Nanobody edits against a CopG family protein

The surface this nanobody covers is a patch of beta strands and adjoining loops, where hydrophobic side chains lie among polar and charged ones. It belongs to a ribbon-helix-helix protein of the CopG family from Bacillota. Every structure and every change in binding described here is computed, and none is measured.

Target sequence: MATTNITVRLEDFLLDQVDDYCKKNEITRSDLIRNSLLEKLKEPDILQVSEADIKSKIEKSYKLLDINFETQKFIVAKGVRSISFSYELQDNNKQLVIRDSIGRIVQIISML

Starting nanobody: QLQLQESGPGLVKPSETLSLTCTVSGGSISTKGYLWGWIRQPPGKGLEWIGHIFNTRITVYNPSLENRVTISVDTSKNQFSLKLSSVTAADTAVYYCARRYVSPDYPPGPVYRGQGTLVTVSS

Predicted structure:
Amino acid sequence: MATTNITVRLEDFLLDQVDDYCKKNEITRSDLIRNSLLEKLKEPDILQVSEADIKSKIEKSYKLLDINFETQKFIVAKGVRSISFSYELQDNNKQLVIRDSIGRIVQIISML
Amino acid sequence: QLQLQESGPGLVKPSETLSLTCTVSGGSISTKGYLWGWIRQPPGKGLEWIGHIFNTRITVYNPSLENRVTISVDTSKNQFSLKLSSVTAADTAVYYCARRYVSPDYPPGPVYRGQGTLVTVSS
Repeated sequence: MATTNITVRLEDFLLDQVDDYCKKNEITRSDLIRNSLLEKLKEPDILQVSEADIKSKIEKSYKLLDINFETQKFIVAKGVRSISFSYELQDNNKQLVIRDSIGRIVQIISML
Repeated sequence: QLQLQESGPGLVKPSETLSLTCTVSGGSISTKGYLWGWIRQPPGKGLEWIGHIFNTRITVYNPSLENRVTISVDTSKNQFSLKLSSVTAADTAVYYCARRYVSPDYPPGPVYRGQGTLVTVSS
């Protein structure tokens, strides 16, 4: 594999921290830098979530009457009463955040 | 004009099943966004929701009656029905069929109900 040398300047305090870490973990400066760059440049781990997945998760916690995926709102039954909520996917689609009609979080559901 | 008409026996014996039908005209029971259901009013008491059906599939029952109640729909006749099993004198009431708009996006609409039919539970 072809490689190219690069040079960077680091503050003395940071280099001391780098050298301490490398000693403790038995790796080289180059290994630490290369691995850190690979980690930073990797693609985000975004969960693939369908509308059916969202509906299924909501149905586990609520008696769902109707859902509008375009407005991200749903209405549920509680006894003979109906209550509206909104939802939003957060944390790379790994969490489904449920809010009441005034915007307060009432539940966070794992999509995993 | 939307009209809701209750029909069924006015007298039911204790322990038997109360059975009512609501015939809907001037609108379709299959229209999305509507709860179709049953309310009753015992003599001298307030109105009590019995339950609803939404989108012809999703039933919602009053928890105090849940074990005895079934609401069903017949879309070909534009009708929905109530069955209340194991009746007692406490089930004597005026029974109304009703419609209510509900939406994730809009406030719930007013209750639109029929004229009501008296059902007496008596030997």

Residues are numbered sequentially along each chain, without an antibody numbering scheme. Of the binder's three variable loops, CDR2 initially lies over the target's Lys63, Leu65, Asp66 and Ala77, while CDR3 meets the stretch from Asp66 to Ile75. From the binder's framework, Trp49 rests against the target's Val80, and Pro63 against its Gly79. Each step is made on, and compared with, the best design so far, called the baseline.

1. What does Pro104Tyr do in the binder's CDR3? Predicted affinity falls sharply. The proline nestles against the target's Asp66, Ile67, Lys73, Phe74 and Ile75, whereas the tyrosine variant cannot be placed reliably on the target. Proline is compact and restricts the backbone, so a large aromatic replacement may spoil both the fit and the shape of the loop. The starting design remains the baseline.

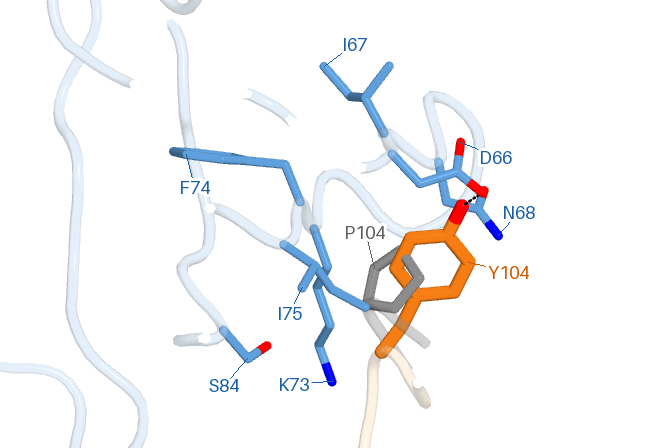
Pro104Tyr is shown near target residues including Asp66, Phe74 and Ile75, with the old side chain gray, the new one orange and the target's residues blue. Only one of the repeated predictions is pictured each time, with dashes for its possible hydrogen bonds; the text counts only contacts that most of the models share.

2. How does the binder fare with Lys32Ser + Phe54Tyr, in CDR1 and CDR2? It is more likely to bind, by the model. Position 32 has no lasting contact with the target as either residue. Tyr54 keeps the phenylalanine's packing against the target's Leu65 and Asp66, reaches Ile75 and adds a hydrogen bond to Asp66, while the binder's Pro104 gains contact with the target's Asn68. A ring bearing a hydroxyl plausibly suits this mix of greasy and acidic neighbours, though the two edits are not tested separately. Both carry forward into the new baseline.

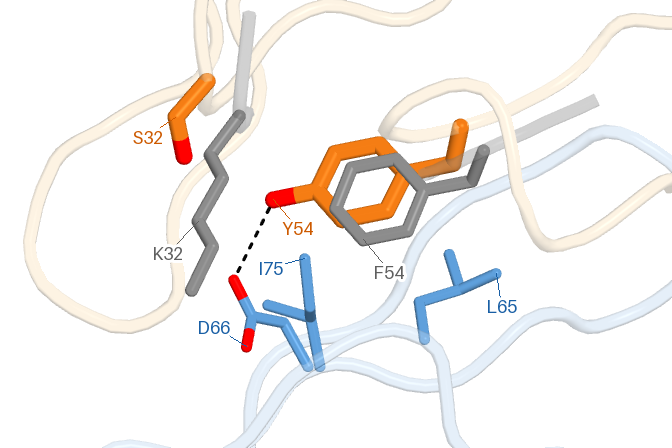
Lys32Ser + Phe54Tyr is shown with the target's Leu65, Asp66 and Ile75.

3. What follows from Thr59Trp + Ser103Trp, which puts tryptophan into both CDR2 and CDR3? Binding becomes far less likely, by the model. In the baseline, Thr59 makes a backbone hydrogen bond to the target's Lys63, and Ser103 only grazes the target's Ile75 and Ser84. The variant has no dependable placement. There may be too little room for such large rings, but either edit could be responsible, and neither is kept.

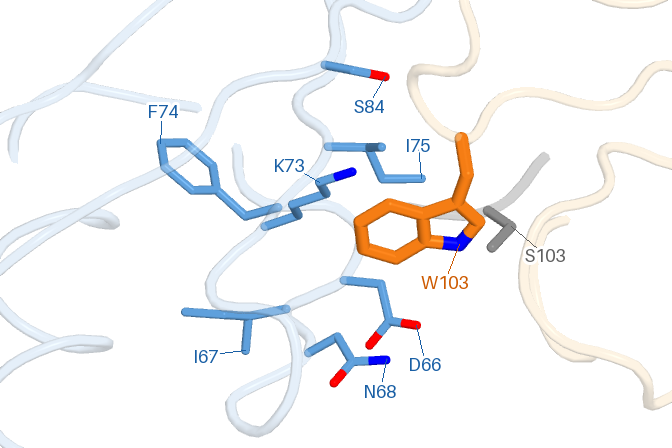
Ser103Trp appears among target residues including Phe74, Ile75 and Ser84.

4. Which way does Ile58Trp + Pro104Met move the prediction? Modelled affinity drops steeply. Ile58, in CDR2, lies against the target's Leu65, a natural pairing of aliphatic side chains, and Pro104 sits between the target's Asp66 to Asn68 and Lys73 to Ile75 segments. After the edits, no convincing complex emerges. Flexible methionine may be a poor substitute for the proline ring, although the bulk at position 58 could also matter.

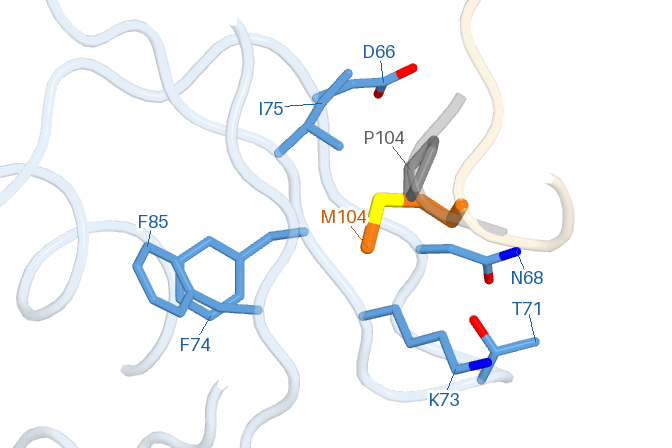
Pro104Met is overlaid on the earlier design's pose, near the target's Asn68, Lys73, Phe74 and Ile75.

5. What does Pro104Tyr do now that the baseline carries Ser32 and Tyr54? Again, predicted affinity falls a long way. The proline here has its original contacts plus the target's Asn68, and with tyrosine the binder's position becomes uncertain. The same single edit gives the same result in two backgrounds, which suggests a local requirement that the retained edits cannot offset.

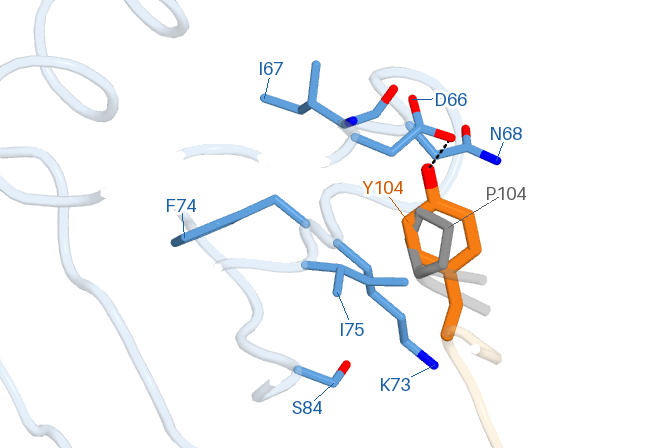
Pro104Tyr is drawn with target residues including Ile67, Asn68, Lys73 and Ile75.

6. And if the edits are Val60Phe + Asp105Ala, in CDR2 and CDR3? The design is much less likely to bind, by the model. The binder's Val60 rests on the target's Ala77, while Asp105 touches and hydrogen bonds to the target's Asn68 and Thr71. The variant yields no trustworthy arrangement to inspect. Alanine lacks the carboxylate that can accept bonds from an amide and a hydroxyl, and phenylalanine may crowd the valine's site, so either could explain the loss.

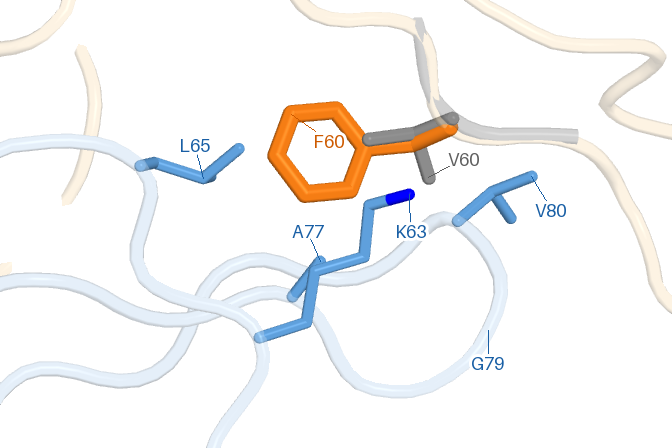
Val60Phe is superimposed on the earlier design's pose beside the target's Lys63, Leu65, Ala77, Gly79 and Val80.

7. How does a different ring, Pro104Trp, compare in CDR3? It brings a large fall in computed affinity. Proline's close fit against the target's strands, including Ile67 and Phe74, gives way to a binder with no settled position. Tryptophan offers more hydrophobic surface, but that helps only if the site can accommodate it and the loop holds its shape. The baseline keeps its proline.

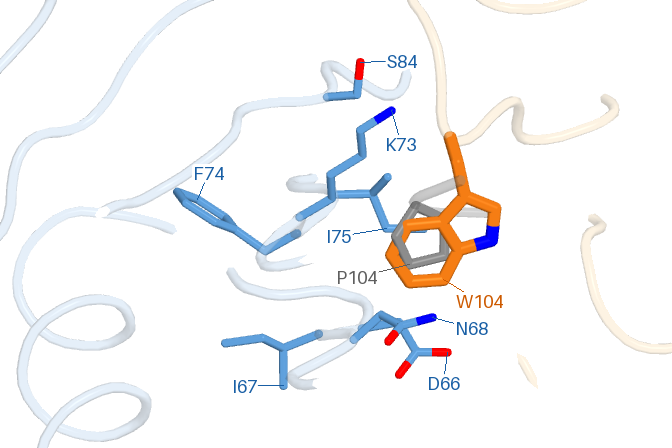
Pro104Trp is seen with target residues including Asp66, Ile67, Phe74 and Ile75.

8. What comes of Tyr54Phe + Pro104Val, two modest changes in size? The model rates binding as far less likely. The binder's Tyr54 hydrogen bonds to the target's Asp66, which Pro104 also touches, and the variant's contacts cannot be assigned with confidence. Valine is close to proline in size, hinting that ring shape or backbone restraint matters as well as bulk. The simultaneous loss of the tyrosine hydroxyl keeps that inference tentative.

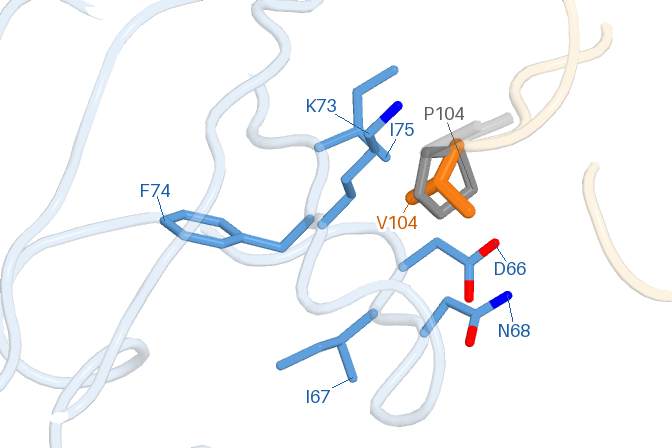
Pro104Val is shown beside the target's Asp66, Ile67, Asn68, Lys73, Phe74 and Ile75.

9. Where does Asn55His + Thr59Ser, both in CDR2, leave the design? Predicted affinity falls. Position 55 only brushes the target's Asp66 before and after, and Ser59 preserves the backbone hydrogen bond to the target's Lys63. Elsewhere, the binder's His52 gains packing against the target's Val80, but Tyr54 loses the target's Ile75 and Pro104 loses its Asn68. The edits may shift how the loops sit, since their own contacts do not explain the result. The baseline stands.

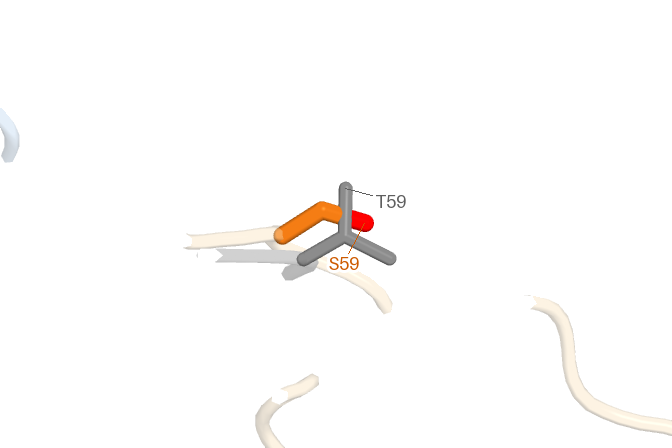
Thr59Ser is shown with no target residue near enough to be drawn.

10. What about another CDR2 pair, Tyr54Phe + Thr56Leu? Expected affinity is far lower. Phe54 still lies against the target's Leu65 and Asp66, but the hydrogen bond to Asp66 and the contact with Ile75 are gone. Position 56 makes no consistent contact as threonine or leucine. Together with step 2, this points to the tyrosine hydroxyl as useful, though an effect of Leu56 on the loop cannot be excluded.

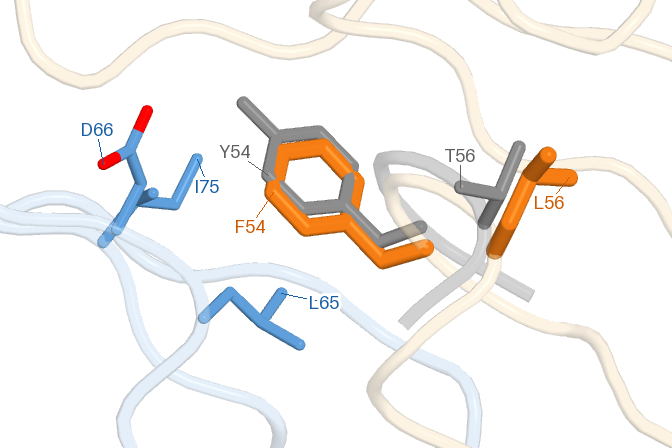
Tyr54Phe + Thr56Leu appears with the target's Leu65, Asp66 and Ile75.

11. What happens with Ser103Met alone in CDR3? By the model, the nanobody becomes much less likely to bind. Serine just skims the target's Ile75 and Ser84, yet with methionine no reliable binding arrangement is found. A light contact need not mean spare room. A small polar residue may suit this part of the loop, a reading that also fits the tryptophan in step 3.

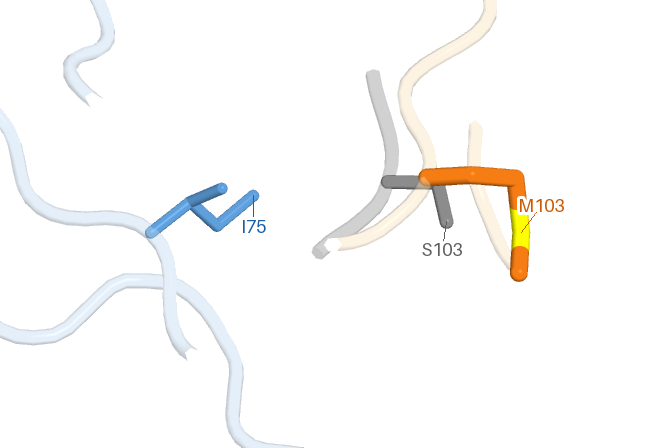
Ser103Met is laid over the earlier design's pose next to the target's Ile75.

12. How does the model respond to Arg57Trp + Val102Trp? It predicts a steep fall in affinity. Arg57, in CDR2, has no persistent target partner, while Val102, in CDR3, leans on the target's Ile75. The variant's placement is too uncertain to give new contacts. Tryptophan may overfill the space that valine occupies, but replacing the charged arginine could have effects of its own.

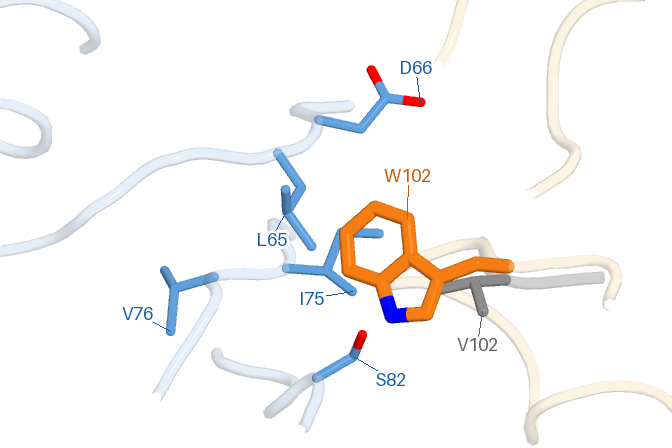
Val102Trp is overlaid on the earlier design's pose with the target's Leu65, Asp66, Ile75, Val76 and Ser82.

13. Is binding more or less likely with Tyr54Leu + Asp105Ser? Far less likely, according to the model. Both original residues make hydrogen bonds, Tyr54 to the target's Asp66 and Asp105 to its Asn68 and Thr71, and the edited binder finds no clear seat. Leucine's side chain cannot hydrogen bond, and serine is shorter than aspartate and uncharged. Polar attachments in both loops are probably weakened, with each edit's share unknown.

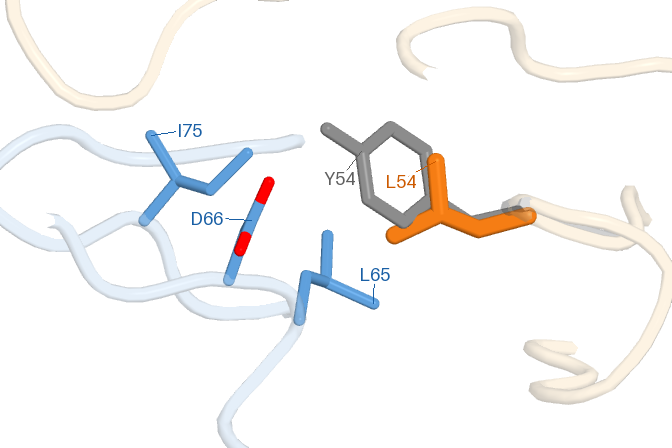
Tyr54Leu is placed on the earlier design's pose beside the target's Leu65, Asp66 and Ile75.

14. What is the effect of Val102Met + Pro104Asp within CDR3? Computed affinity falls heavily. Valine and proline both press against the target's Ile75 in the baseline, and no credible complex is obtained with their replacements. Aspartate would bring a negative charge near hydrophobic residues and the target's own Asp66, while giving up proline's restraint. The longer methionine may add to the mismatch.

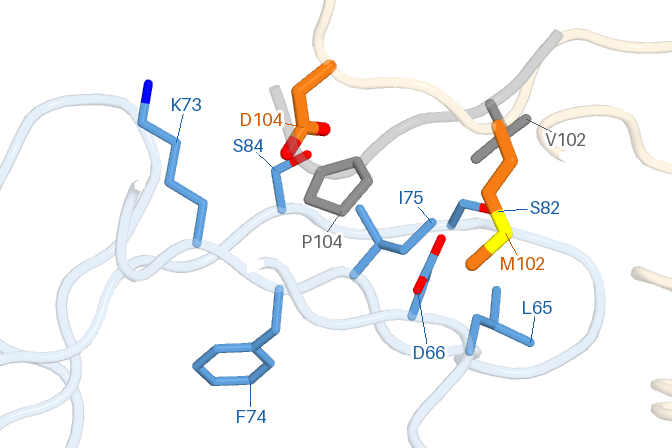
Val102Met + Pro104Asp is superimposed on the earlier design's pose, near the target's Leu65, Asp66, Lys73 and Ile75.

15. Suppose the proline stays and Val102Phe + Ser103Tyr changes the residues before it: what then? Predicted affinity drops far below the baseline's. Val102 sits against the target's Ile75 and Ser103 touches it lightly, but the aromatic variant cannot be positioned with any certainty. Every variant that enlarges either position has fared badly, which suggests limited room, although only position 103 has been edited alone.

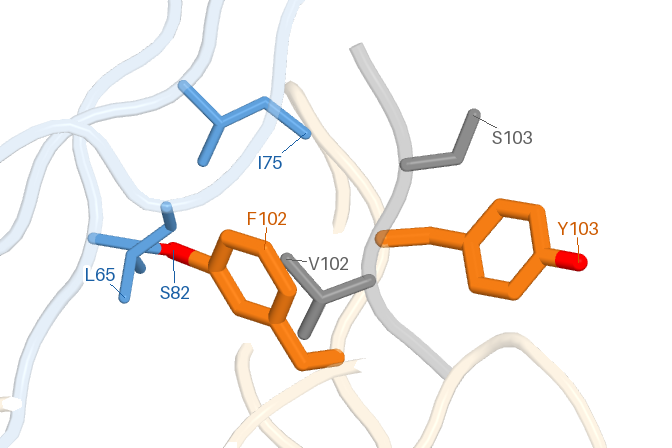
Val102Phe + Ser103Tyr is drawn with the target's Leu65, Ile75 and Ser82.

16. What does His52Tyr bring to CDR2? Predicted affinity rises. In the baseline, histidine makes only glancing contact with the target's Val80, whereas tyrosine packs against it. The larger ring plausibly closes a gap over this hydrophobic loop residue. Because the edit is made alone, the gain can be assigned to it, and Tyr52 joins Ser32 and Tyr54 in the baseline.

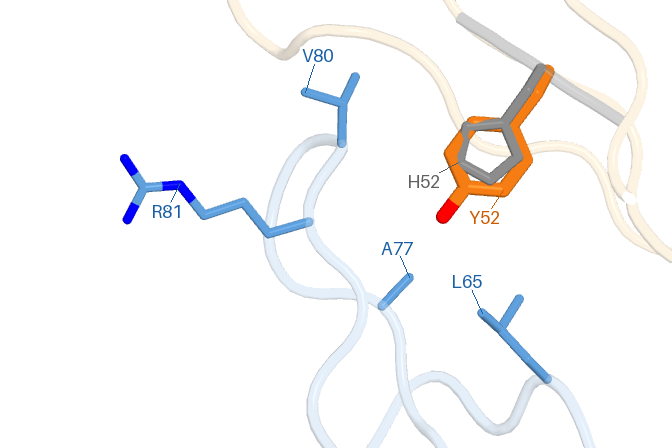
His52Tyr is shown with the target's Leu65, Ala77, Val80 and Arg81.

17. How does Tyr52Asn compare at the same position? The design is far less likely to bind, by the model. Asparagine scarcely reaches the target's Val80, and the binder's Val60 loses a contact with the target's Lys63. Histidine and asparagine are both smaller and more polar than tyrosine, so all three results fit the idea that Val80 favors a broad nonpolar face. Tyr52 stays.

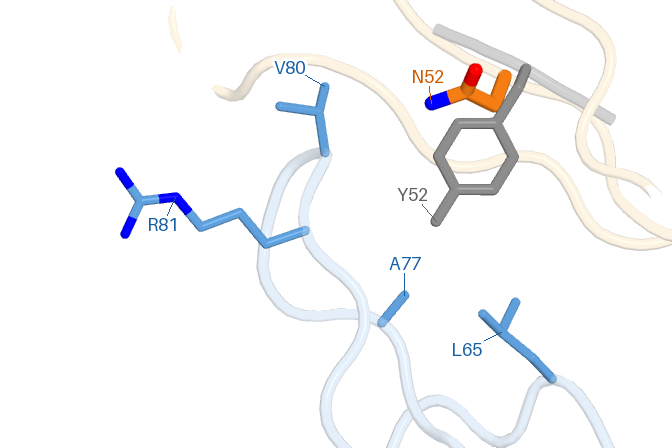
Tyr52Asn is shown with the target's Leu65, Ala77, Val80 and Arg81.

The best design overall is the one from step 16, carrying Lys32Ser + His52Tyr + Phe54Tyr. Its predicted affinity is far above that of the start, and its interface is modelled with moderate confidence.

Final nanobody: QLQLQESGPGLVKPSETLSLTCTVSGGSISTSGYLWGWIRQPPGKGLEWIGYIYNTRITVYNPSLENRVTISVDTSKNQFSLKLSSVTAADTAVYYCARRYVSPDYPPGPVYRGQGTLVTVSS

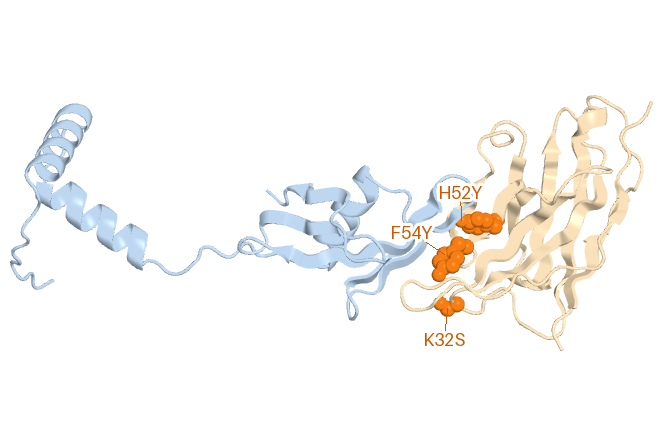
The whole final complex is shown with the target pale blue, the binder pale orange and the side chains that differ from the start as orange spheres.

What, then, does this target want from a binder? In CDR2, the predictions favor tyrosine at position 52 to cover the target's Val80 alongside the framework's Trp49. They also favor tyrosine at 54, which meets the target's Leu65 and Ile75 and hydrogen bonds to its Asp66, though that evidence comes from paired edits. Around these, the best design keeps aliphatic Ile58 and Val60 against the target's Leu65 and Ala77, and the backbone bond from Thr59 to the target's Lys63. The binder's Ser32 has no demonstrated role of its own.

In CDR3, the predictions favor a compact run of Val102, Ser103, Pro104 and Asp105, with the proline fitted against the target's strands and the aspartate bonded to the target's Asn68 and Thr71. Single edits support the serine and proline, while the case for the valine and aspartate rests on paired ones. The changes to avoid, by the model, are replacing that proline, adding bulk just before it, removing the hydrogen bonding groups at 54 and 105, and putting a small polar side chain at 52.